# Antibody Fv design against the Haemophilus anaerobic benzoate catabolism transcriptional regulator

Target, the Haemophilus anaerobic benzoate catabolism transcriptional regulator (possibly one domain of it): MNNVKQSAHKQRYIFAKNMRKVRRWKDISQETLALTAGVSRTYIGEVERGERAVSIDIMGKIADTLEIELFELLKEEFDKNFL

Starting Fv, numbered sequentially along each chain: VH: EVQLVESGGGLIQPGGSLRLSCAASGLTLRYYFMHWVRQAPGKGLEWVSVLRSSGETNYADSVKGRFTISRNNSKNTLYLQMNSLRAEDTAIYYCARGFLHGLDSWGQGTLVTVSS VL: DIQMTQSPSSVSASVGDRVTITCRASQGINIAVAWYQQKPGKAPQLLIYANRILQSGVPPRFSGSGSGTDFTLTITSLQPEDFASYYCQQSTYSYAHTFGGGTKVEIK

The two are predicted to dock like this:
């Protein structure tokens, strides 16, 4: 947990949750996602836990690697739309 | 143990239509980008189309307006509807799954021959 | 669309040789490059994805390298089963997933 809880825009947590769901559905480890997206494993872990303010460029790389539209990862009701 | 099995190929006259099927097992199609790739006899691989997990589609310029990629989620089957066929569409047609910047699973292909 | 220019179109080589195949993209594609092997009468098989990561079961004599627009597949010690055709592919999400023209590796 961060040493001081900071107010973050809700989209950080929406992206984190949706990213983790797609990654797990495709049976991709955090390490494999990091390697194929060109970022560190630590960075991926932080993003998925909602602990990092991820840039749009990195979000794009993650979406490309997972072969899913970035806008899908930003939807509040991802499960309904994906299913 | 992902398996992709194409079917529906055959001999057809120019101007005709044909629908290819790709039955999938070991994966749920709608979660992946699914592709059609073709190979004319003695030639290289040519990407034909992708159906994105969102339902959006992209096509090679050579088939745009004539071919339609689609899926039936309940049957876990990918389709390629081919209309206004030409001799240059003669090829083995493969379906393939997109995964981590590669096409990691391929079917064995189905032959389409467009000839008088 | 992004064009992939693959060279050479063919190479004659002996068992044990080092073989290098190149692909050039018409614009930068980061690491969205894959390499495939195809034996006669068979479907292509993925060798390398995300530029340099070997698919499960692919021998370590295969490697991918490069960045930006220039990418290379290397076979460090050619084996009898490696005589096949090889293709690169770009898979950048926003564009068509085009293939290089292929390289036929033949026994000398």
């Amino acid at each position: 947990m961060n040493n001081v809880k900071q107010s973050a825009h809700k989209q950080r947590y929406i992206f984190a949750k949706n990213m983790r769901k797609v990654r797990r559905w495709k049976d991709i480890s955090q390490e494999t996602l990091a390697l194929t997206a060109g970022v560190s494993r630590t960075y991926i872990g932080e993003v998925e836990r909602g602990e990092r303010a991820v840039s749009i460029d990195i979000m794009g790389k993650i979406a490309d690697t997972l072969e899913i539209e970035l806008f899908e990862l930003l939807k509040e009701e991802f499960d309904k739309n994906f299913l | 143990e992902v398996q992709l099995v194409e079917s529906g190929g055959g001999l057809i006259q120019p101007g005709g239509s044909l629908r290819l099927s790709c039955a999938a097992s070991g994966l749920t199609l709608r979660y992946y980008f699914m592709h059609w790739v073709r190979q004319a006899p003695g030639k290289g691989l040519e990407w034909v189309s992708v159906l994105r997990s969102s339902g959006e589609t992209n096509y090679a310029d050579s088939v745009k307006g004539r071919f339609t990629i689609s899926r039936n989620n309940s049957k876990n089957t990918l389709y390629l509807q081919m209309n206004s066929l030409r001799a240059e569409d003669t090829a083995i047609y493969y379906c393939a799954r997109g995964f981590l910047h590669g096409l990691d699973s391929w079917g064995q292909g189905t032959l389409v021959t467009v000839s008088s | 669309d992004i064009q992939m220019t693959q060279s050479p179109s063919s190479v004659s080589a002996s068992v044990g040789d080092r073989v290098t195949i190149t692909c050039r993209a018409s614009q930068g594609i980061n690491i969205a490059v894959a390499w495939y092997q195809q034996k006669p009468g068979k479907a292509p098989q993925l060798l390398i994805y995300a530029n340099r990561i070997l698919q499960s079961g692919v021998p370590p004599r295969f490697s991918g390298s490069g960045s930006g627009t220039d990418f290379t597949l290397t076979i460090t010690s050619l084996q009898p089963e490696d005589f096949a055709s090889y293709y690169c592919q770009q898979s950048t999400y926003s564009y068509a997933h085009t293939f290089g023209g292929g390289t036929k590796v033949e026994i000398k």

All structures and changes in binding were computed, and none was checked by experiment.

## CDR-H2 and the CDR3 loops

Step 1 made heavy S54T and light Y93F. The serine had hydrogen-bonded to target E69, and the tyrosine had rested against target D64. The prediction flagged a possible affinity loss, so the starting design remained the baseline. The variant could not be placed reliably on the target, which left the cause open.

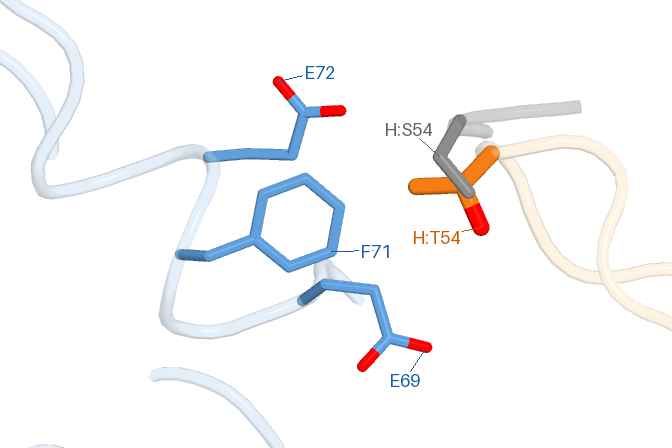
Heavy S54T beside target E69, F71 and E72, with the old side chain gray, the new one orange and target residues blue. In every panel, a dashed line is a polar contact in that particular model; only those that persist from model to model count as bonds in the text.

Step 2 made heavy S53T, where the serine had only grazed target E67, I68 and F82. Given this substitution, the variant was expected to surpass the baseline in binding, and it was carried forward. The threonine lightly brushed target E67, I68 and E69, which hardly explained the gain; its branched side chain may have steadied the loop.

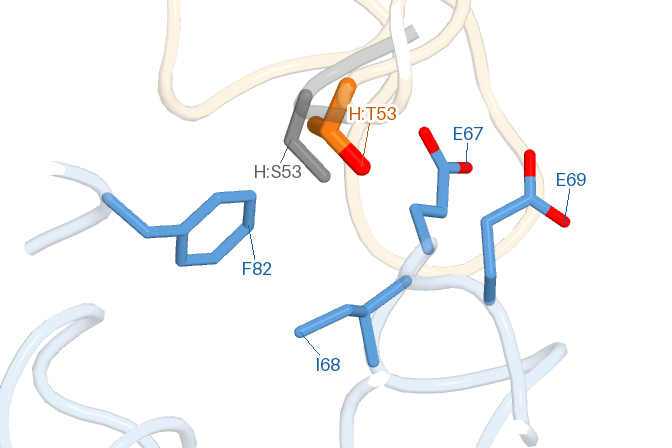
Heavy S53T with target E67, I68, E69 and F82.

Step 3 combined heavy L100E and light Y93H. The leucine had lain against target I28 and T36, and the tyrosine against target D64. Per the computation, the pair appeared to compromise binding severely and was dropped. No dependable complex emerged, but putting a carboxylate against nonpolar target I28 was plausibly costly.

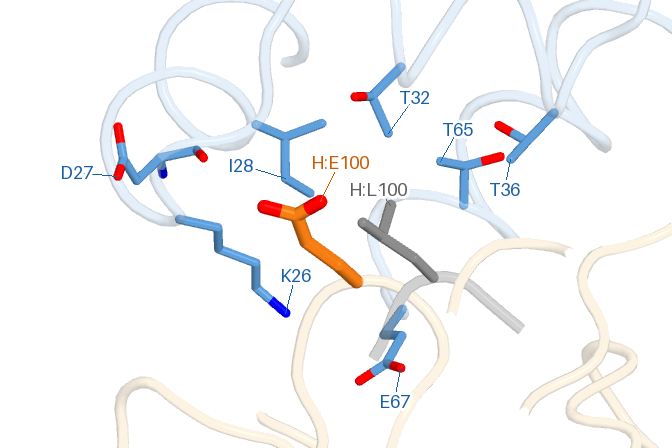
Heavy L100E with target residues including I28, T36, T65 and E67.

## CDR-H1 and its neighbours around target E67

Step 4 made heavy F33K/S54R. The phenylalanine had covered target E67 and I68, while the serine had hydrogen-bonded to target E69 and touched F71. Compared with the baseline, the variant showed a large predicted loss of affinity and was discarded. Its binding geometry was unresolved. Positive charge near these glutamates apparently could not make up for replacing a ring and a small polar side chain.

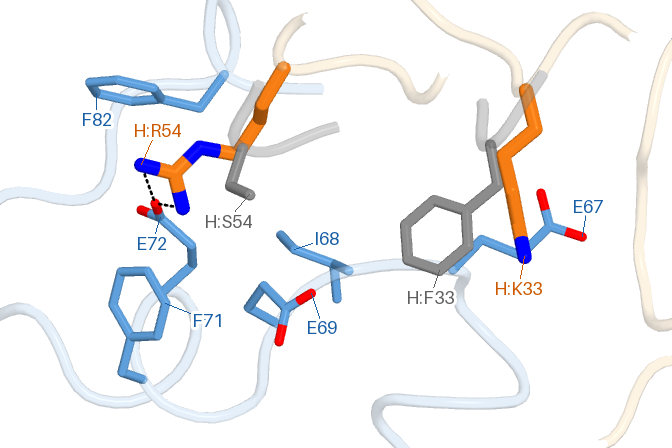
Heavy F33K/S54R with target E67, I68, E69, F71, E72 and F82.

Step 5 tested heavy F33M alone, again replacing the ring over target E67 and I68. Were the binder to take it on, the predicted result would be a large loss of binding, so phenylalanine stayed. No trustworthy structure resulted. Since methionine is also hydrophobic, the loss suggested a need for a flat, rigid ring.

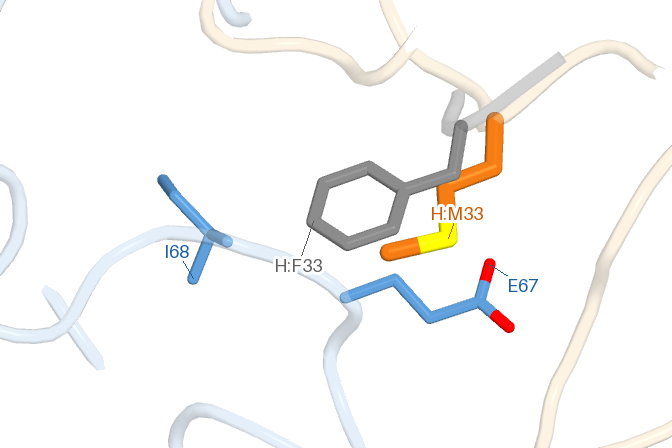
Heavy F33M with target E67 and I68.

Step 6 paired heavy Y32S with light N30Y. The heavy tyrosine had leaned on target W25 and K26, and the light asparagine had just reached target K61. When both substitutions were introduced, the modelled complex was weaker, and neither was kept. Light Y30 settled against target K61, but heavy S32 only skimmed target E67. The lost aromatic packing probably outweighed the new contact.

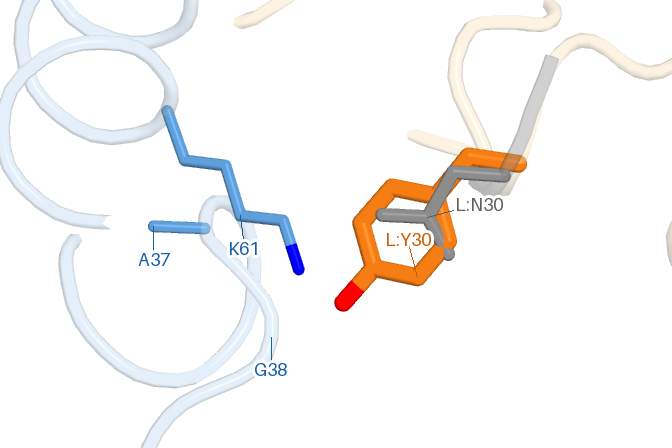
Light N30Y with target A37, G38 and K61.

Step 7 made heavy R52G/H101F. The arginine had formed a salt bridge with target E69. The histidine had contacted target D64 and T65, hydrogen-bonding to T65 and, through its backbone, to target E67. The prediction flagged a possible large affinity loss, and the baseline stood. No reliable placement was found. Both substitutions removed polar partners for an acidic surface, so either could have been responsible.

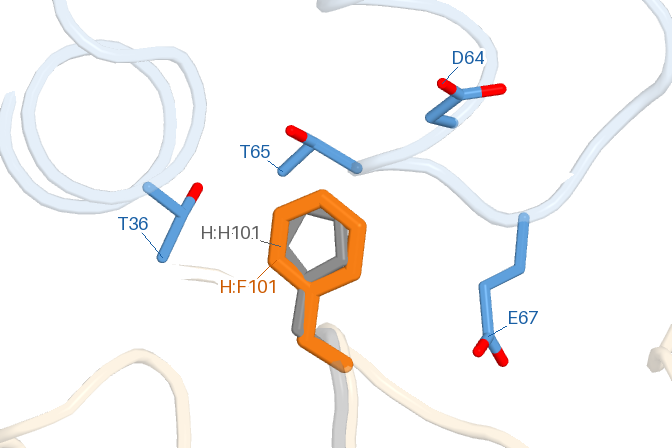
Heavy H101F with target T36, D64, T65 and E67.

## The loops around target W25 and K26

Step 8 made heavy Y31W. The tyrosine had nestled against target W25 and F82 and hydrogen-bonded to the backbone of target F82 and L83, while its own backbone bonded to target K26. With tryptophan, the variant was expected to roughly equal the baseline in binding and was not adopted. The larger ring lay against target W25, F82 and L83, and the K26 bond survived. Extra packing may have offset the lost hydroxyl bonds.

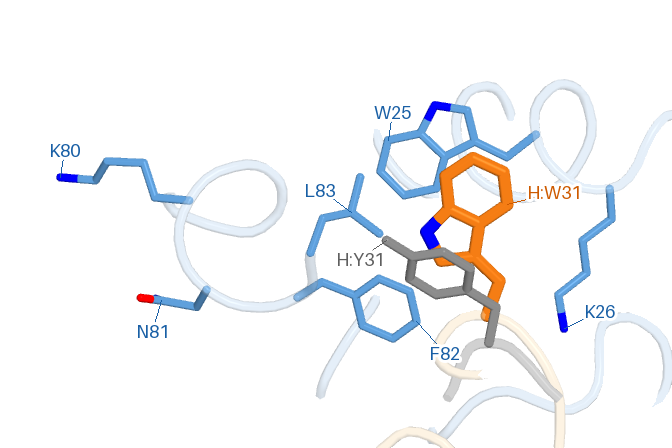
Heavy Y31W with target W25, K26 and K80 through L83.

Step 9 combined heavy F99W and light Y93W, whose original rings had met target I28 and D64, respectively. In the computation, the pair appeared to impair binding and was set aside. Heavy W99 contacted target K26 and I28, and its backbone bonded to target E67. However, light W93 scarcely reached target D64, and heavy L100 lost target T36. The bulkier rings may have disturbed the surrounding fit.

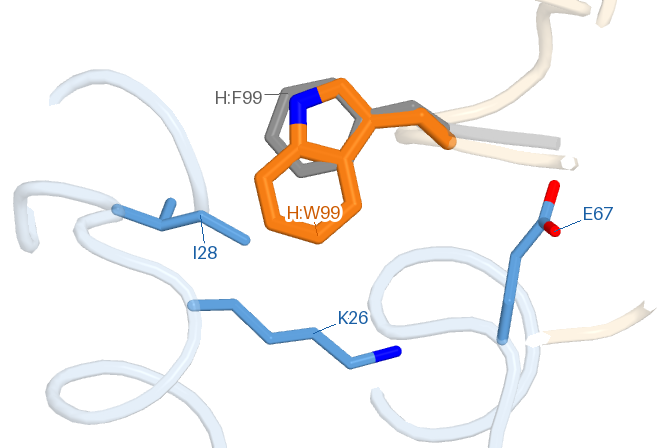
Heavy F99W with target K26, I28 and E67.

Step 10 made heavy Y31F/L100I. The tyrosine had engaged target W25, K26, F82 and L83, and the leucine target I28 and T36. Relative to the baseline, the variant showed little change in predicted affinity and was not retained. Heavy F31 kept the ring packing without the hydroxyl bonds, and heavy I100 kept only target I28. Heavy H101 lost target T65 and light A50 lost target T36, but a new hydrogen bond from heavy T53 to target E72 perhaps compensated.

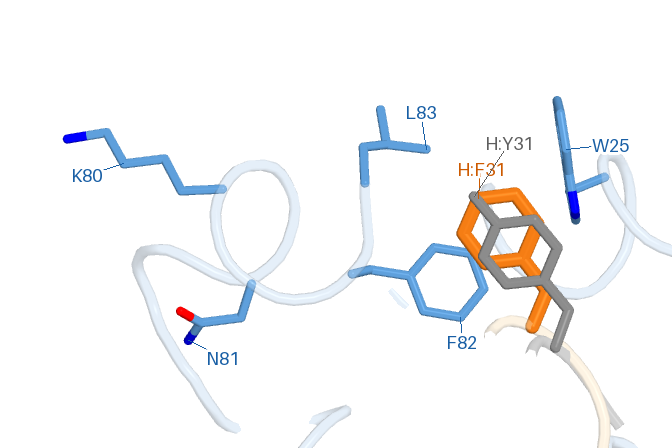
Heavy Y31F with target W25 and K80 through L83.

Step 11 made heavy Y32W/R52H, replacing the tyrosine against target W25 and K26 and the arginine paired with target E69. Adopting both was predicted to bring a steep loss of binding, so the baseline held. The complex could not be modelled with confidence. Histidine, shorter and mostly uncharged, probably could not sustain the salt bridge, though the tryptophan may also have fitted poorly.

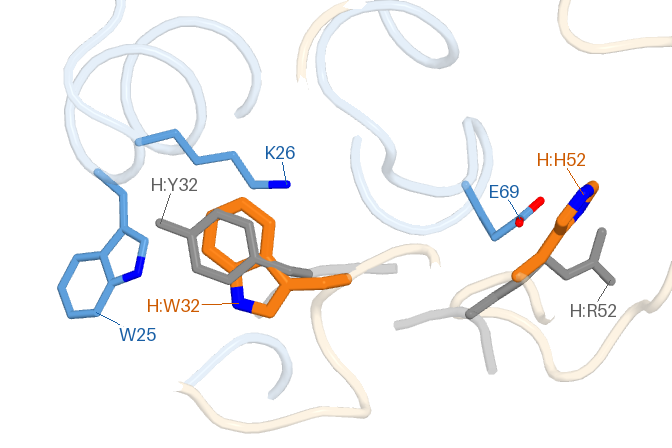
Heavy Y32W/R52H with target W25, K26 and E69.

Step 12 made heavy Y31R/F99L. The tyrosine had engaged target W25, K26, F82 and L83, and the phenylalanine target I28. When the pair was introduced, the complex was predicted to be far tighter, and the variant became the baseline.

Heavy R31 preserved the tyrosine's contacts except the bond to target L83. Heavy L99 lay against target K26, its backbone bonding to target E67. Heavy H101 exchanged its contacts with target T65 for a bond to the backbone of target D64, heavy L100 took up target T65, and light I31 lost target T36. The smaller leucine may have let CDR-H3 settle better, although neither substitution was tested alone. The E67 bond seemed insufficient as an explanation, since heavy W99 had made it too.

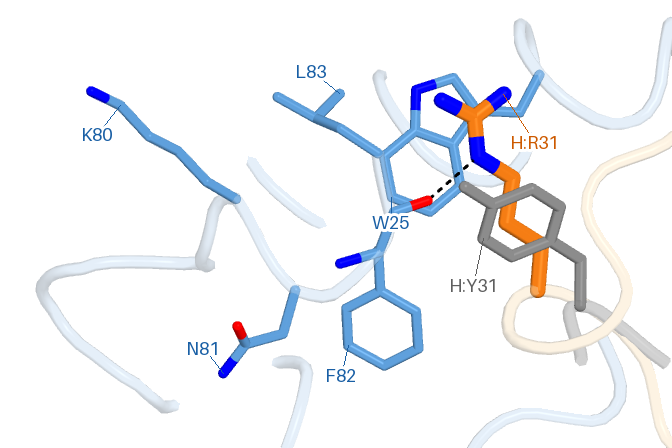
Heavy Y31R with target W25 and K80 through L83.

## The surface from target E67 to E72

Step 13 made heavy Y32W/S54K. The tyrosine had rested on target K26, and the serine had bonded to target E69 and touched F71. The prediction flagged a possible large drop in affinity, and the pair was rejected. With no credible arrangement to inspect, crowding at either position was only a guess.

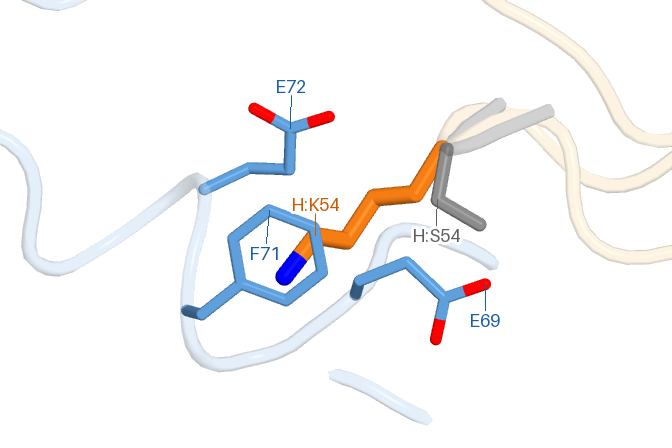
Heavy S54K, laid onto the earlier design's pose, with target E69, F71 and E72.

Step 14 made heavy F33R/T53H. The phenylalanine had covered target E67 and I68, and the threonine by then lay against target F82. Given these substitutions, the variant was expected to fall far short of the baseline in binding and was not kept.

Heavy R33 formed a salt bridge with target E67 but left I68, while heavy H53 stayed on target F82. The binder shifted, bringing light Y93 onto target E67 and E69. Heavy R30 moved from target N81 and F82 to W25, and heavy R31 lost its backbone bond to target K26. The salt bridge apparently did not repay the disruption of CDR-H1.

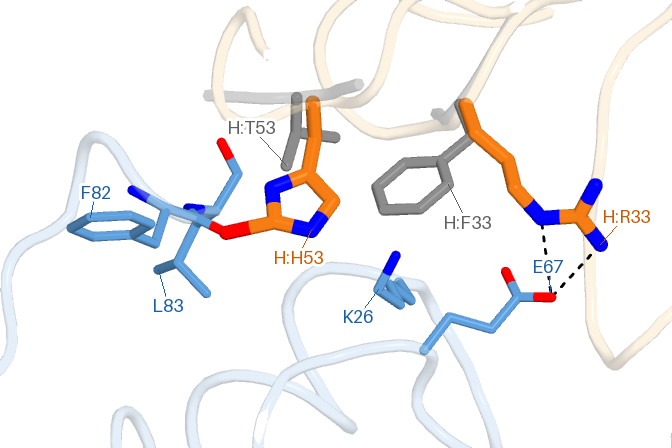
Heavy F33R/T53H, with the old binder laid onto the new pose, beside target K26, E67, F82 and L83.

Step 15 paired heavy F33Y with light A32H. The phenylalanine had covered target E67 and I68, whereas the alanine had no lasting target contact. Per the computation, the pair appeared to boost binding, and both were carried forward.

Heavy Y33 kept the packing and added a hydrogen bond to target E69, while light H32 only brushed target T36. New hydrogen bonds joined the heavy L100 backbone to target E67 and heavy H101 to target D64, and light I31 regained target T36. Adding a hydroxyl while keeping the ring plausibly helped, though the light substitution may have contributed.

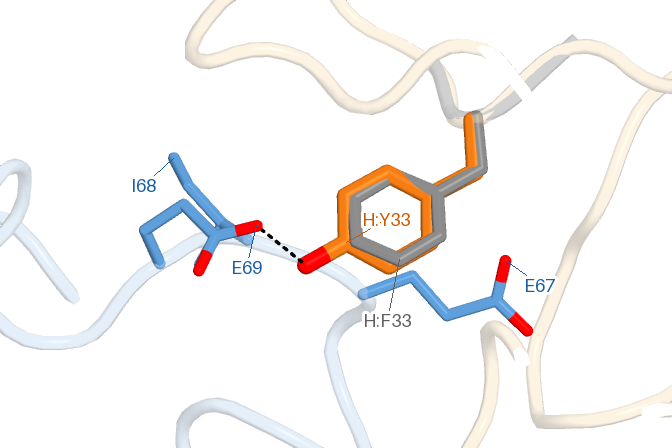
Heavy F33Y with target E67, I68 and E69.

Step 16 combined heavy S54W and light Y93F. The serine had sat against target E69 and F71, and the tyrosine had only a glancing contact with target D64. In comparison to the baseline, the variant showed a loss of predicted affinity and was dropped. Heavy W54 met target F71 and E72 but left E69, while light F93 remained marginal. As with the earlier replacements of this serine, added bulk may have been the problem.

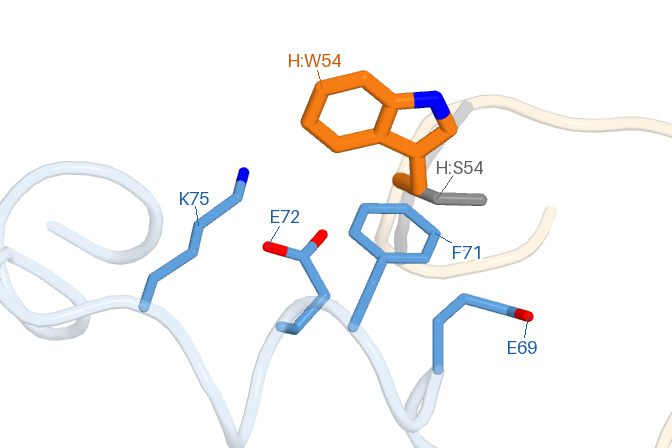
Heavy S54W with target E69, F71, E72 and K75.

## The whole interface

The best design came from step 15 and was predicted to bind far better than the start. It carried heavy Y31R/F33Y/S53T/F99L and light A32H.

Final Fv: VH: EVQLVESGGGLIQPGGSLRLSCAASGLTLRRYYMHWVRQAPGKGLEWVSVLRTSGETNYADSVKGRFTISRNNSKNTLYLQMNSLRAEDTAIYYCARGLLHGLDSWGQGTLVTVSS VL: DIQMTQSPSSVSASVGDRVTITCRASQGINIHVAWYQQKPGKAPQLLIYANRILQSGVPPRFSGSGSGTDFTLTITSLQPEDFASYYCQQSTYSYAHTFGGGTKVEIK

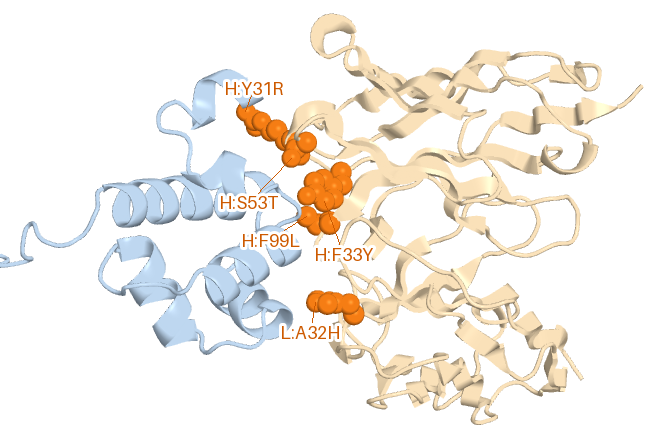
The final complex, with the target pale blue, the binder pale orange and side chains that differ from the start as orange spheres.

The predictions favored an aromatic ring at heavy 33 over target E67 and I68, with tyrosine also reaching target E69. Nearby, they favored arginine at heavy 52 for the E69 salt bridge, threonine at heavy 53 and a small serine at heavy 54. Around target W25, K26 and F82, heavy 31 accepted an aromatic residue or arginine, flanked by heavy R30 and Y32.

In CDR-H3, the favored arrangement had aliphatic residues at heavy 99 and 100 against target K26, I28 and T65, histidine at heavy 101 bonding to target D64, and backbone bonds to target E67. Light I31, Y49, A50 and I53 supplied largely nonpolar packing against target L35 and T36, while light S94 bonded to target D64.

The clearest thing to avoid was losing the ring at heavy 33, even for a positive charge facing the glutamates. On the weaker evidence of paired substitutions, the predictions also disfavored enlarging heavy S54, placing tryptophan at heavy 99 or glutamate at heavy 100, and replacing heavy Y32, R52 or H101 or light Y93.